Biochemist: Our target is a bacterial YchJ-like middle NTF2-like domain-containing protein, with this sequence: MIPCHCGSNRPFEDCCQPIIKGTRPAPTAEALMRARYSAYVVGDIDFLNESLAPDERHDFDPEQAKAWSENSKWLGLTVNSVKDGGENDQTGLVDFTASYEYQGARQDHHELASFKRLDGVWRYTDGRMRSHDPIVRGPKPGRNDPCPCGSGKKYKKCCGK

The starting design is a 70-residue minibinder: GLLEAAKRALKGFSERQQKKYEKYVRAYEEKGDLEAARKLLDAARRLMWNGLKVDSDAIFEFKEELRRAQ

Computed backbone of the complex, before any changes:
């Protein structure tokens, strides 16, 4: 069995997969956040939609979400901290960083995500980006690649001198 | 420049989100409030990552214009 994509060190089939498939509700806000990340990794766009609160779900774009999921190399998830969001809570906050590679560059998505238990079910309701988003440099450019500084010069003739 | 990029990024949101965040475009346009432009970019990043309707090309352009203006 494979380790869960969310980094919990539990098997995927015992961690995020049942939540994504809908056979087990997320017991906490953190569990929902981990499942949402894993859904991006496996490309389960229906779960990404269903896990949103109604107001956010109204704005969901399944084709864009699918393209985003498929065109990213997902590198990992770190849950930095959690405030409330336990099994007996009605609201919760999860501060997380998702790392991924997109168009050849490593990115970090650092969000303080808000969750509410609506009709007994945890849903993502909102979030706020945290500081030092998002430019973590990817692999060094090849010498003849465009310089990442935006100069228009080759890397070897600009920042790679 | 940055104002035009901010307007294009905002226009890519759903109507509900455009109404919520248009104040940041106005604050930048009327007062040069660069922090409002940063807040708009943060809003765009949240929407995009969470699968909510955006124009991703417009966001990339806005990000680059904002980077140059800072």

How does it sit?

Structural biologist: The structures and binding effects discussed here are all computed, not measured. The binder's third helix places Trp49 among target aromatics, including Tyr40, Trp68 and Phe96. In the following loop, Gly51 and Lys53 form backbone hydrogen bonds with target Asp61 and Asp59. Binder Arg16, Lys20 and Arg46 make salt bridges to acidic target residues.

Biochemist: What does Ser14→His + Arg46→His do to the binder?

Structural biologist: Predicted affinity is much lower, so the start remains the current lead. His46 rests against target Tyr124 and Gly127 but lacks arginine's salt bridges to Glu56 and Asp126 and its hydrogen bond to Tyr124. Loop position 14 loses its hydrogen bond to target Asp59. Either change could be responsible.

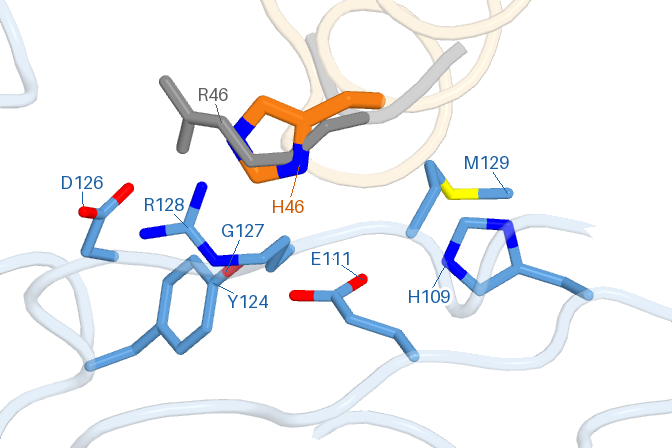
Arg46→His, with the old side chain gray, the new one orange, and target residues including Tyr124 and Asp126 blue. Throughout, dashed lines are the polar contacts of just the one model drawn; the text follows the consensus of the predictions, so the two can differ.

Biochemist: And Gly51→Met?

Structural biologist: It is a poorer predicted binder. Methionine touches target Tyr40, Phe60, Ala65 and Trp68, but the backbone hydrogen bond to Tyr40 disappears. The added packing may not compensate for disturbing the loop's close fit.

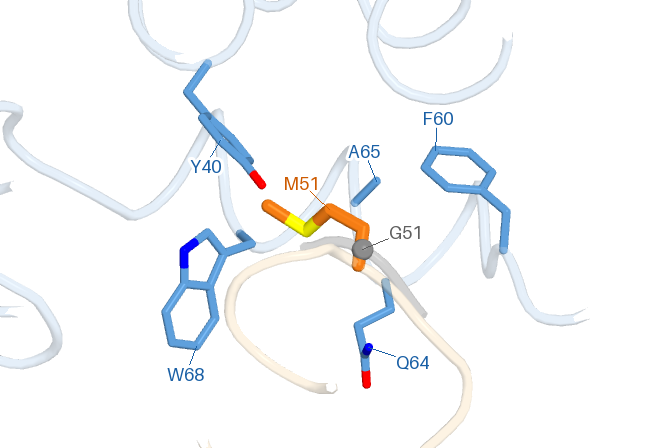
Gly51→Met beside target Tyr40, Phe60 and Trp68.

Biochemist: How about Arg46→Ile + Ser56→Val?

Structural biologist: The calculation favors this mutant, and it becomes the current lead. Ile46 trades the salt bridges for packing against target Glu111, Gly127, Arg128 and Met129. In the fourth helix, Ser56 only grazes target Gln64, whereas Val56 lies against Gln64, Trp68 and Tyr102. Nonpolar side chains plausibly suit both surfaces, though the credit cannot be divided.

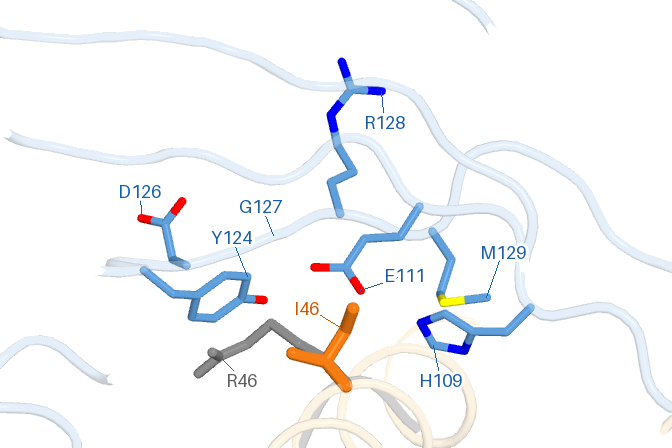
Arg46→Ile near target Glu111, Gly127, Arg128 and Met129.

Biochemist: What happens with Arg45→Leu + Ile46→Leu?

Structural biologist: Predicted affinity is higher, and both changes carry forward. Leu45 gives up a hydrogen bond to the backbone of target Asp108, and Leu46 leaves target Arg128, but both still touch Met129, whose nonpolar side chain may suit leucine. Binder Arg38 also gains contacts with target Asp133 and Ile135, so the benefit need not be local.

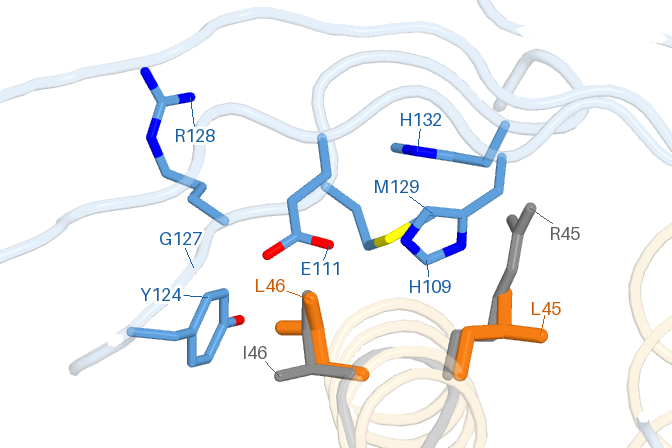
Arg45→Leu + Ile46→Leu with target Glu111, Gly127 and Met129.

Biochemist: And Glu35→Ile + Gly51→His?

Structural biologist: That pair is strongly disfavored by the calculation. His51 meets target Tyr40, Leu48, Phe60 and Ala65 without glycine's backbone bond to Tyr40. In the third helix, position 35 loses its contact with target Ile135, which may also matter.

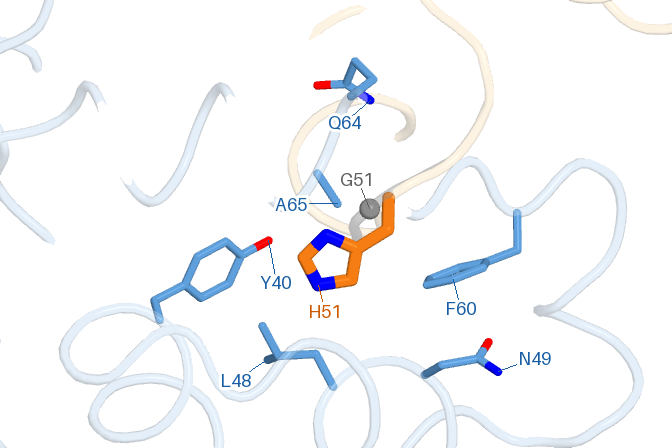
Gly51→His among target Tyr40, Leu48, Phe60 and Ala65.

Biochemist: How does Ser14→Asn + Gly51→Trp fare?

Structural biologist: It is a far poorer predicted binder. Tryptophan covers a broad target patch, including Ile45, Phe60 and Trp68, yet the backbone bonds to Tyr40 and Asp61 vanish. Binder Asn14 also lacks serine's hydrogen bond to target Asp59. More side-chain contact need not mean a better fit.

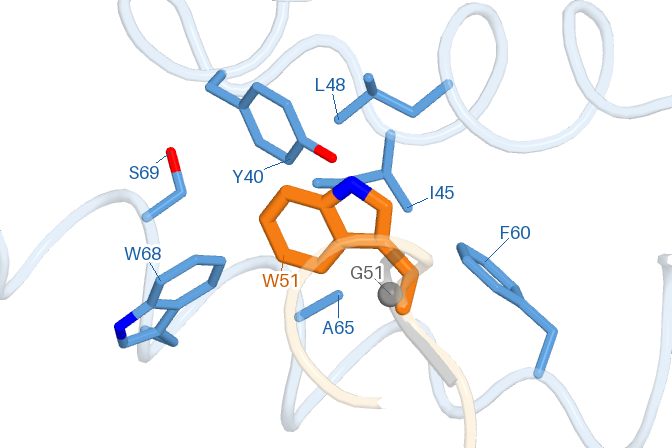
Gly51→Trp with target Tyr40, Ile45, Phe60 and Trp68.

Biochemist: What about Arg38→Lys + Arg67→Glu?

Structural biologist: Predicted affinity is about the same, so the current lead stands. Lys38, in the third helix, keeps target His132 but lets go of Asp133 and Ile135. In the fourth helix, Arg67 only brushes the target and Glu67 makes no lasting contact. Both positions appear peripheral.

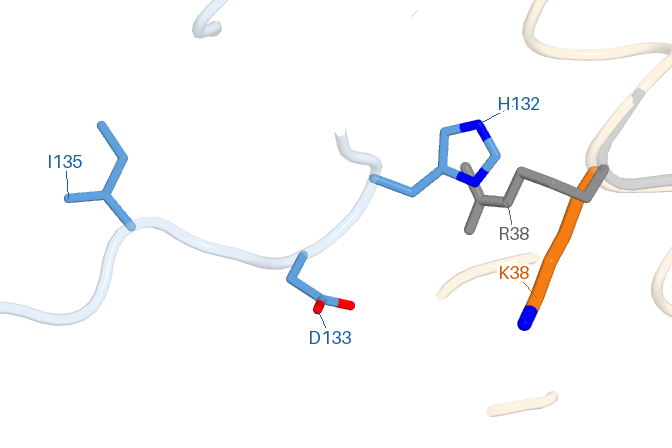
Arg38→Lys near target His132, Asp133 and Ile135.

Biochemist: And Gly51→Lys + Val54→Tyr?

Structural biologist: Predicted affinity is far lower, and the binder shifts on the target. Lys51 forms a salt bridge with target Glu56 in place of the backbone bonds to Tyr40 and Asp61. Further along the loop, Tyr54 retains little of valine's contact with target Gln64. Disruption of this loop is a likely cause.

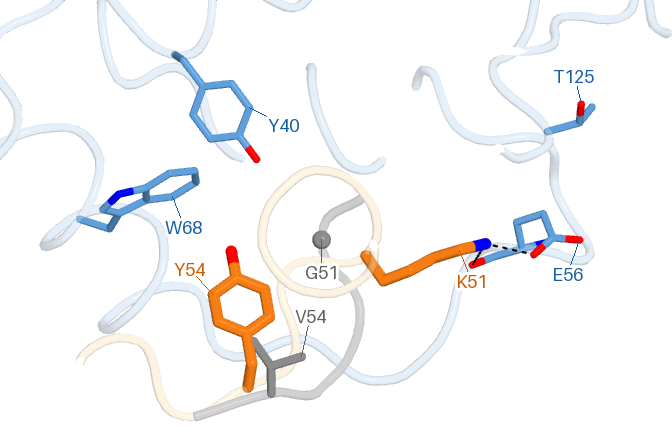
Gly51→Lys + Val54→Tyr near target Tyr40 and Glu56, with the old binder overlaid on the new pose.

Biochemist: What comes of Arg38→Lys + Lys53→Pro?

Structural biologist: The calculation disfavors it. Pro53 touches target Asp59 and Asp61, but proline has no amide hydrogen to donate, and the backbone bond to Asp59 is gone. Binder Gly51 loses its bond to target Tyr40, while Lys38 scarcely reaches target His132. Since Lys38 is tolerated in the earlier pair, proline is the likelier cause.

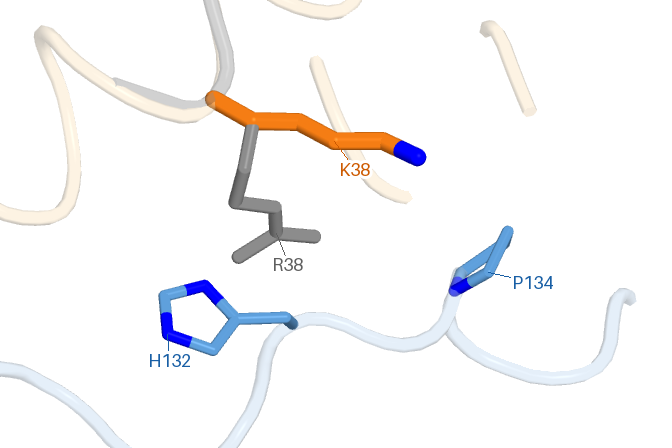
Arg38→Lys near target His132 and Pro134, with the old binder overlaid on the new pose.

Biochemist: And Gln17→Ile + Phe60→Ser?

Structural biologist: This mutant is a much poorer predicted binder. The binder's Phe60, in the fourth helix, lies against target Tyr100, Tyr102 and Gln107, whereas serine merely skims Tyr102 and Gln103. Position 17, in the second helix, hardly meets target Asp59 either way, so lost aromatic packing is the more probable explanation.

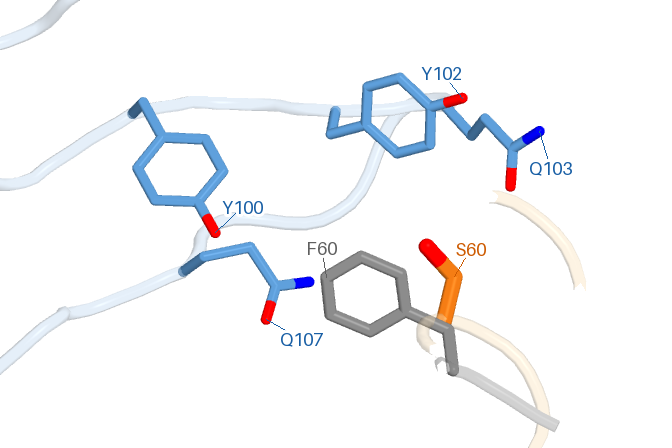
Phe60→Ser opposite target Tyr100, Tyr102 and Gln107.

Biochemist: What does Asn50→Lys do?

Structural biologist: It gives a better predicted binder, which becomes the current lead. At the end of the third helix, asparagine's hydrogen bonds to target Arg36 and Tyr124 give way to a salt bridge with Glu56 and a hydrogen bond to the Thr125 backbone. Packing against target Leu52 and Tyr124 persists. A longer, positive side chain seems to suit this acidic neighborhood.

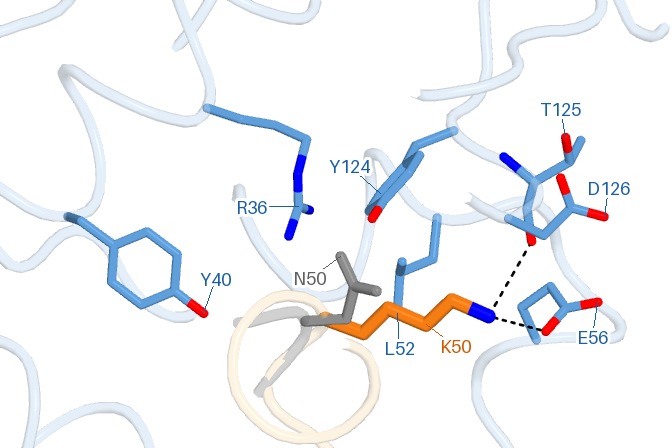
Asn50→Lys with target Arg36, Glu56, Tyr124 and Thr125.

Biochemist: How about Gly51→Arg?

Structural biologist: The calculation strongly disfavors it. Arginine contacts target Tyr40, Leu48, Phe60, Ala65 and Trp68, but binder positions 48 and 51 both lose their backbone bonds to Tyr40. As a lone change, it supports the inference that bulk here disturbs the backbone's fit.

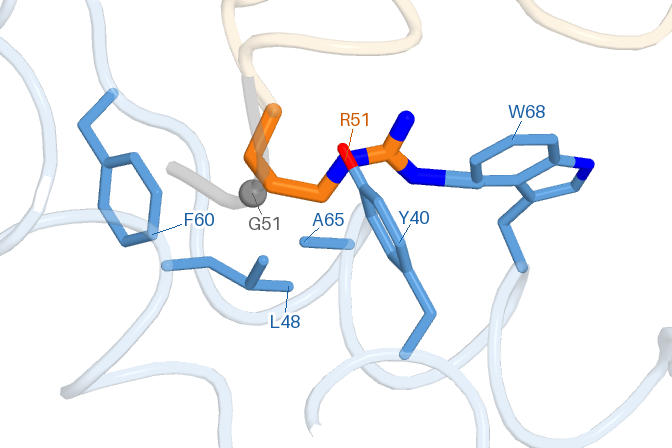
Gly51→Arg among target Tyr40, Leu48, Phe60 and Trp68.

Biochemist: And Leu45→Met + Leu52→Tyr?

Structural biologist: Predicted affinity is essentially unchanged. Met45 still touches target Met129. In the binder's loop, Tyr52 gains hydrogen bonding to target Glu56 but gives up leucine's contact with target Phe60, perhaps an even trade. Neither change is kept.

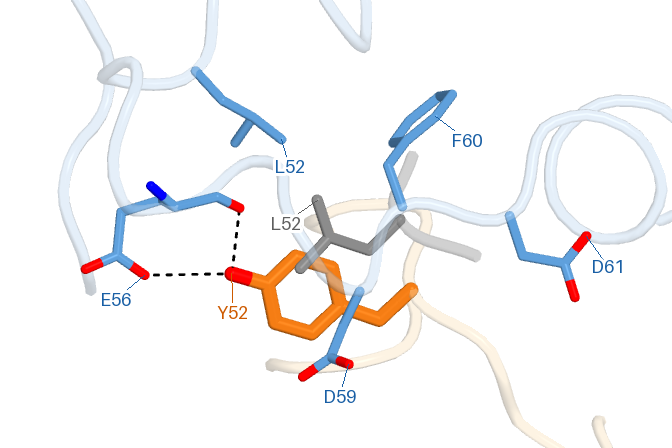
Leu52→Tyr beside target Glu56, Asp59 and Phe60.

Biochemist: What about Arg38→Met + Asp55→Ser?

Structural biologist: The calculation has no clear preference, and the current lead stays. Met38 rests on target His132 without arginine's hydrogen bond, and loop position 55 only grazes target Gln64 with either residue. Neither charge seems essential.

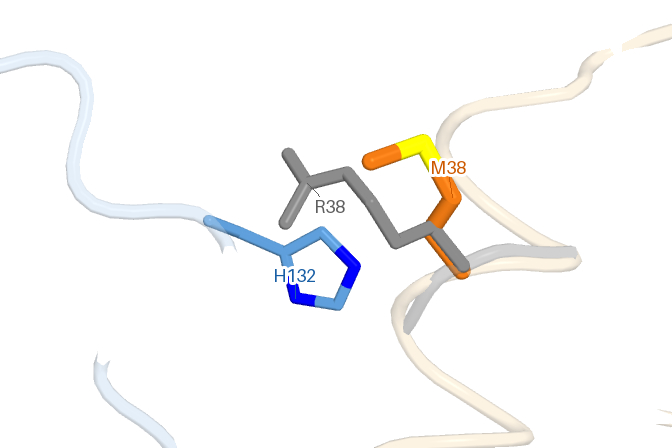
Arg38→Met next to target His132.

Biochemist: And Arg38→Tyr?

Structural biologist: It is a comparable predicted binder and is not carried forward. Tyrosine loses the hydrogen bond and packing with target His132 and finds no stable replacement, suggesting that this contact contributes little.

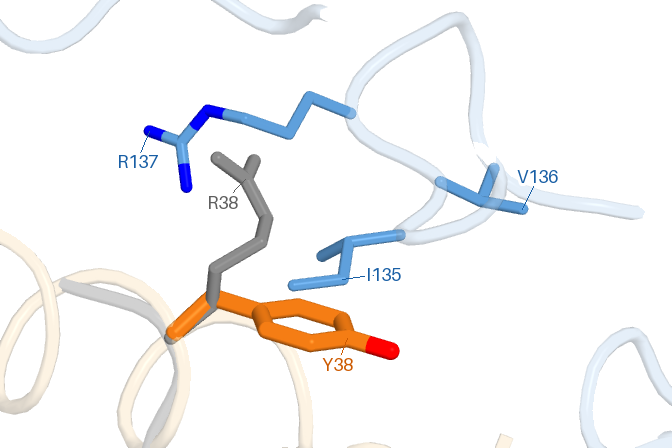
Arg38→Tyr with target Ile135, Val136 and Arg137, the old binder overlaid on the new pose.

Biochemist: How does Lys50→Arg compare?

Structural biologist: Predicted affinity is similar, so lysine stays. Arginine keeps the packing against target Leu52 and Tyr124, drops the Thr125 bond, and pairs with Asp126 instead of Glu56. Either acidic partner apparently serves.

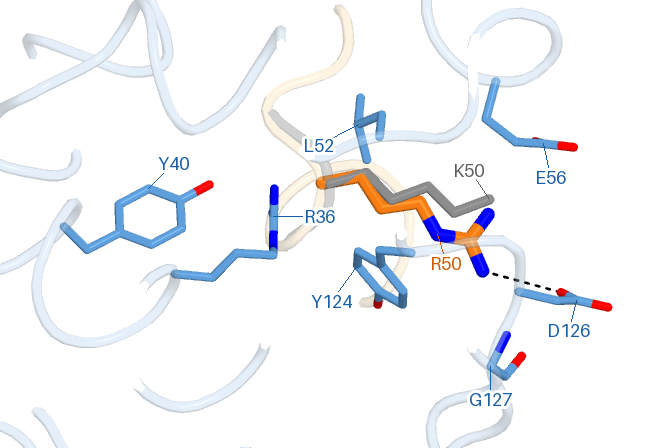
Lys50→Arg near target Glu56, Tyr124 and Asp126.

Biochemist: And Leu45→Ser?

Structural biologist: The calculation puts it about level with the current lead, which remains. Even serine touches target Met129, although binder Lys50 loses its bond to target Thr125. A large nonpolar side chain therefore seems unnecessary at 45.

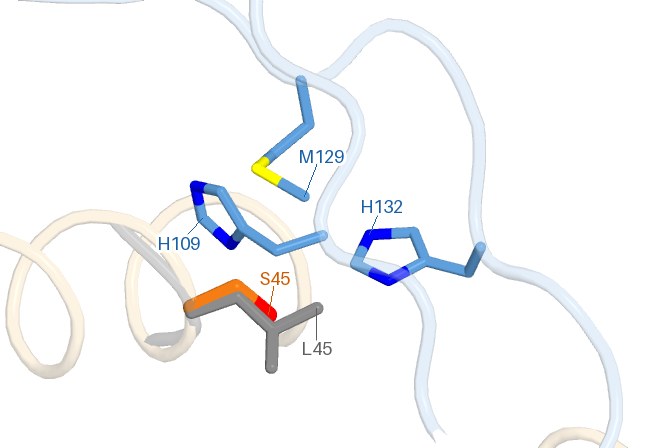
Leu45→Ser with target His109, Met129 and His132.

Biochemist: What happens with Trp49→Met + Val56→Met?

Structural biologist: Predicted affinity hardly moves, and neither change is adopted. Met49 keeps the backbone bonds to target Arg36 and Tyr40 and packing with Trp68, Phe96, His109 and Tyr124, but no longer packs against Tyr40, Trp74 or Ala98. Binder Met56 has the same partners as valine. The contacts do not explain why the lost packing costs so little.

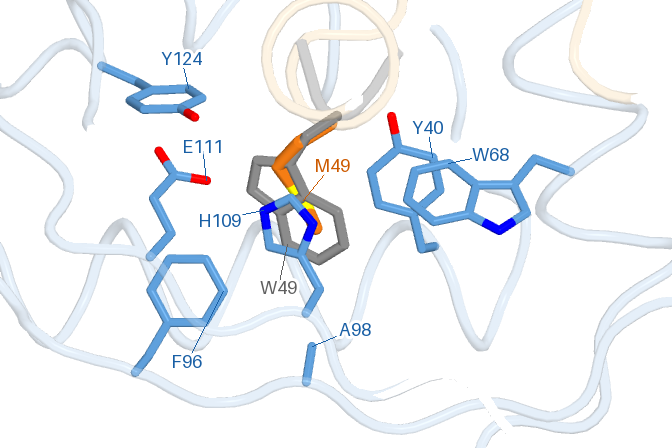
Trp49→Met among target Tyr40, Trp68, Phe96 and His109.

Biochemist: Which design is best overall?

Structural biologist: The one carrying Arg45→Leu + Arg46→Leu + Asn50→Lys + Ser56→Val, a far better predicted binder than the start, with a confidently modelled interface: GLLEAAKRALKGFSERQQKKYEKYVRAYEEKGDLEAARKLLDAALLLMWKGLKVDVDAIFEFKEELRRAQ

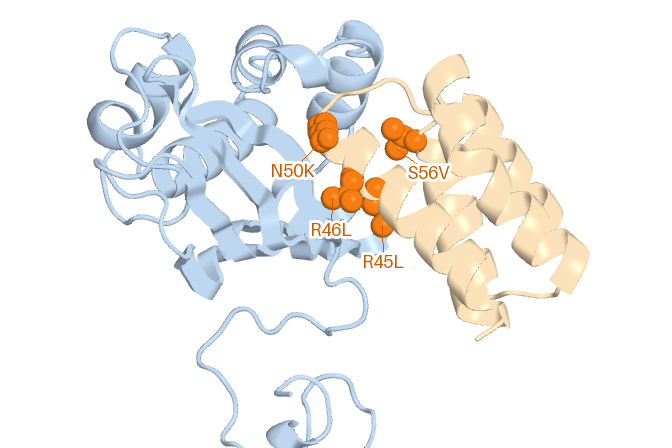
The final complex, with the target pale blue, the binder pale orange, and side chains that differ from the start as orange spheres.

Biochemist: So what does this target want from a binder?

Structural biologist: The predictions favor a loop that bonds through its backbone to target Tyr40, Asp59 and Asp61, flanked by nonpolar packing. That means glycine at binder position 51 and an available backbone amide at 53. Binder position 49 sits among the target's aromatics, as tryptophan or, alongside Met56, as methionine. Position 50 does best with lysine or arginine reaching target Glu56 or Asp126.

On the evidence of paired changes, the predictions also favor binder Leu46 by target Met129, a nonpolar residue at 56 by target Trp68 and Tyr102, and binder Phe60 against target Tyr100 and Tyr102. Binder positions 38 and 45 tolerate variety. Proline at 53 and serine at 60 are probably best avoided, and the clearest warning is against bulk at 51: every mutant with a larger residue there has lower predicted affinity, whatever contacts it adds.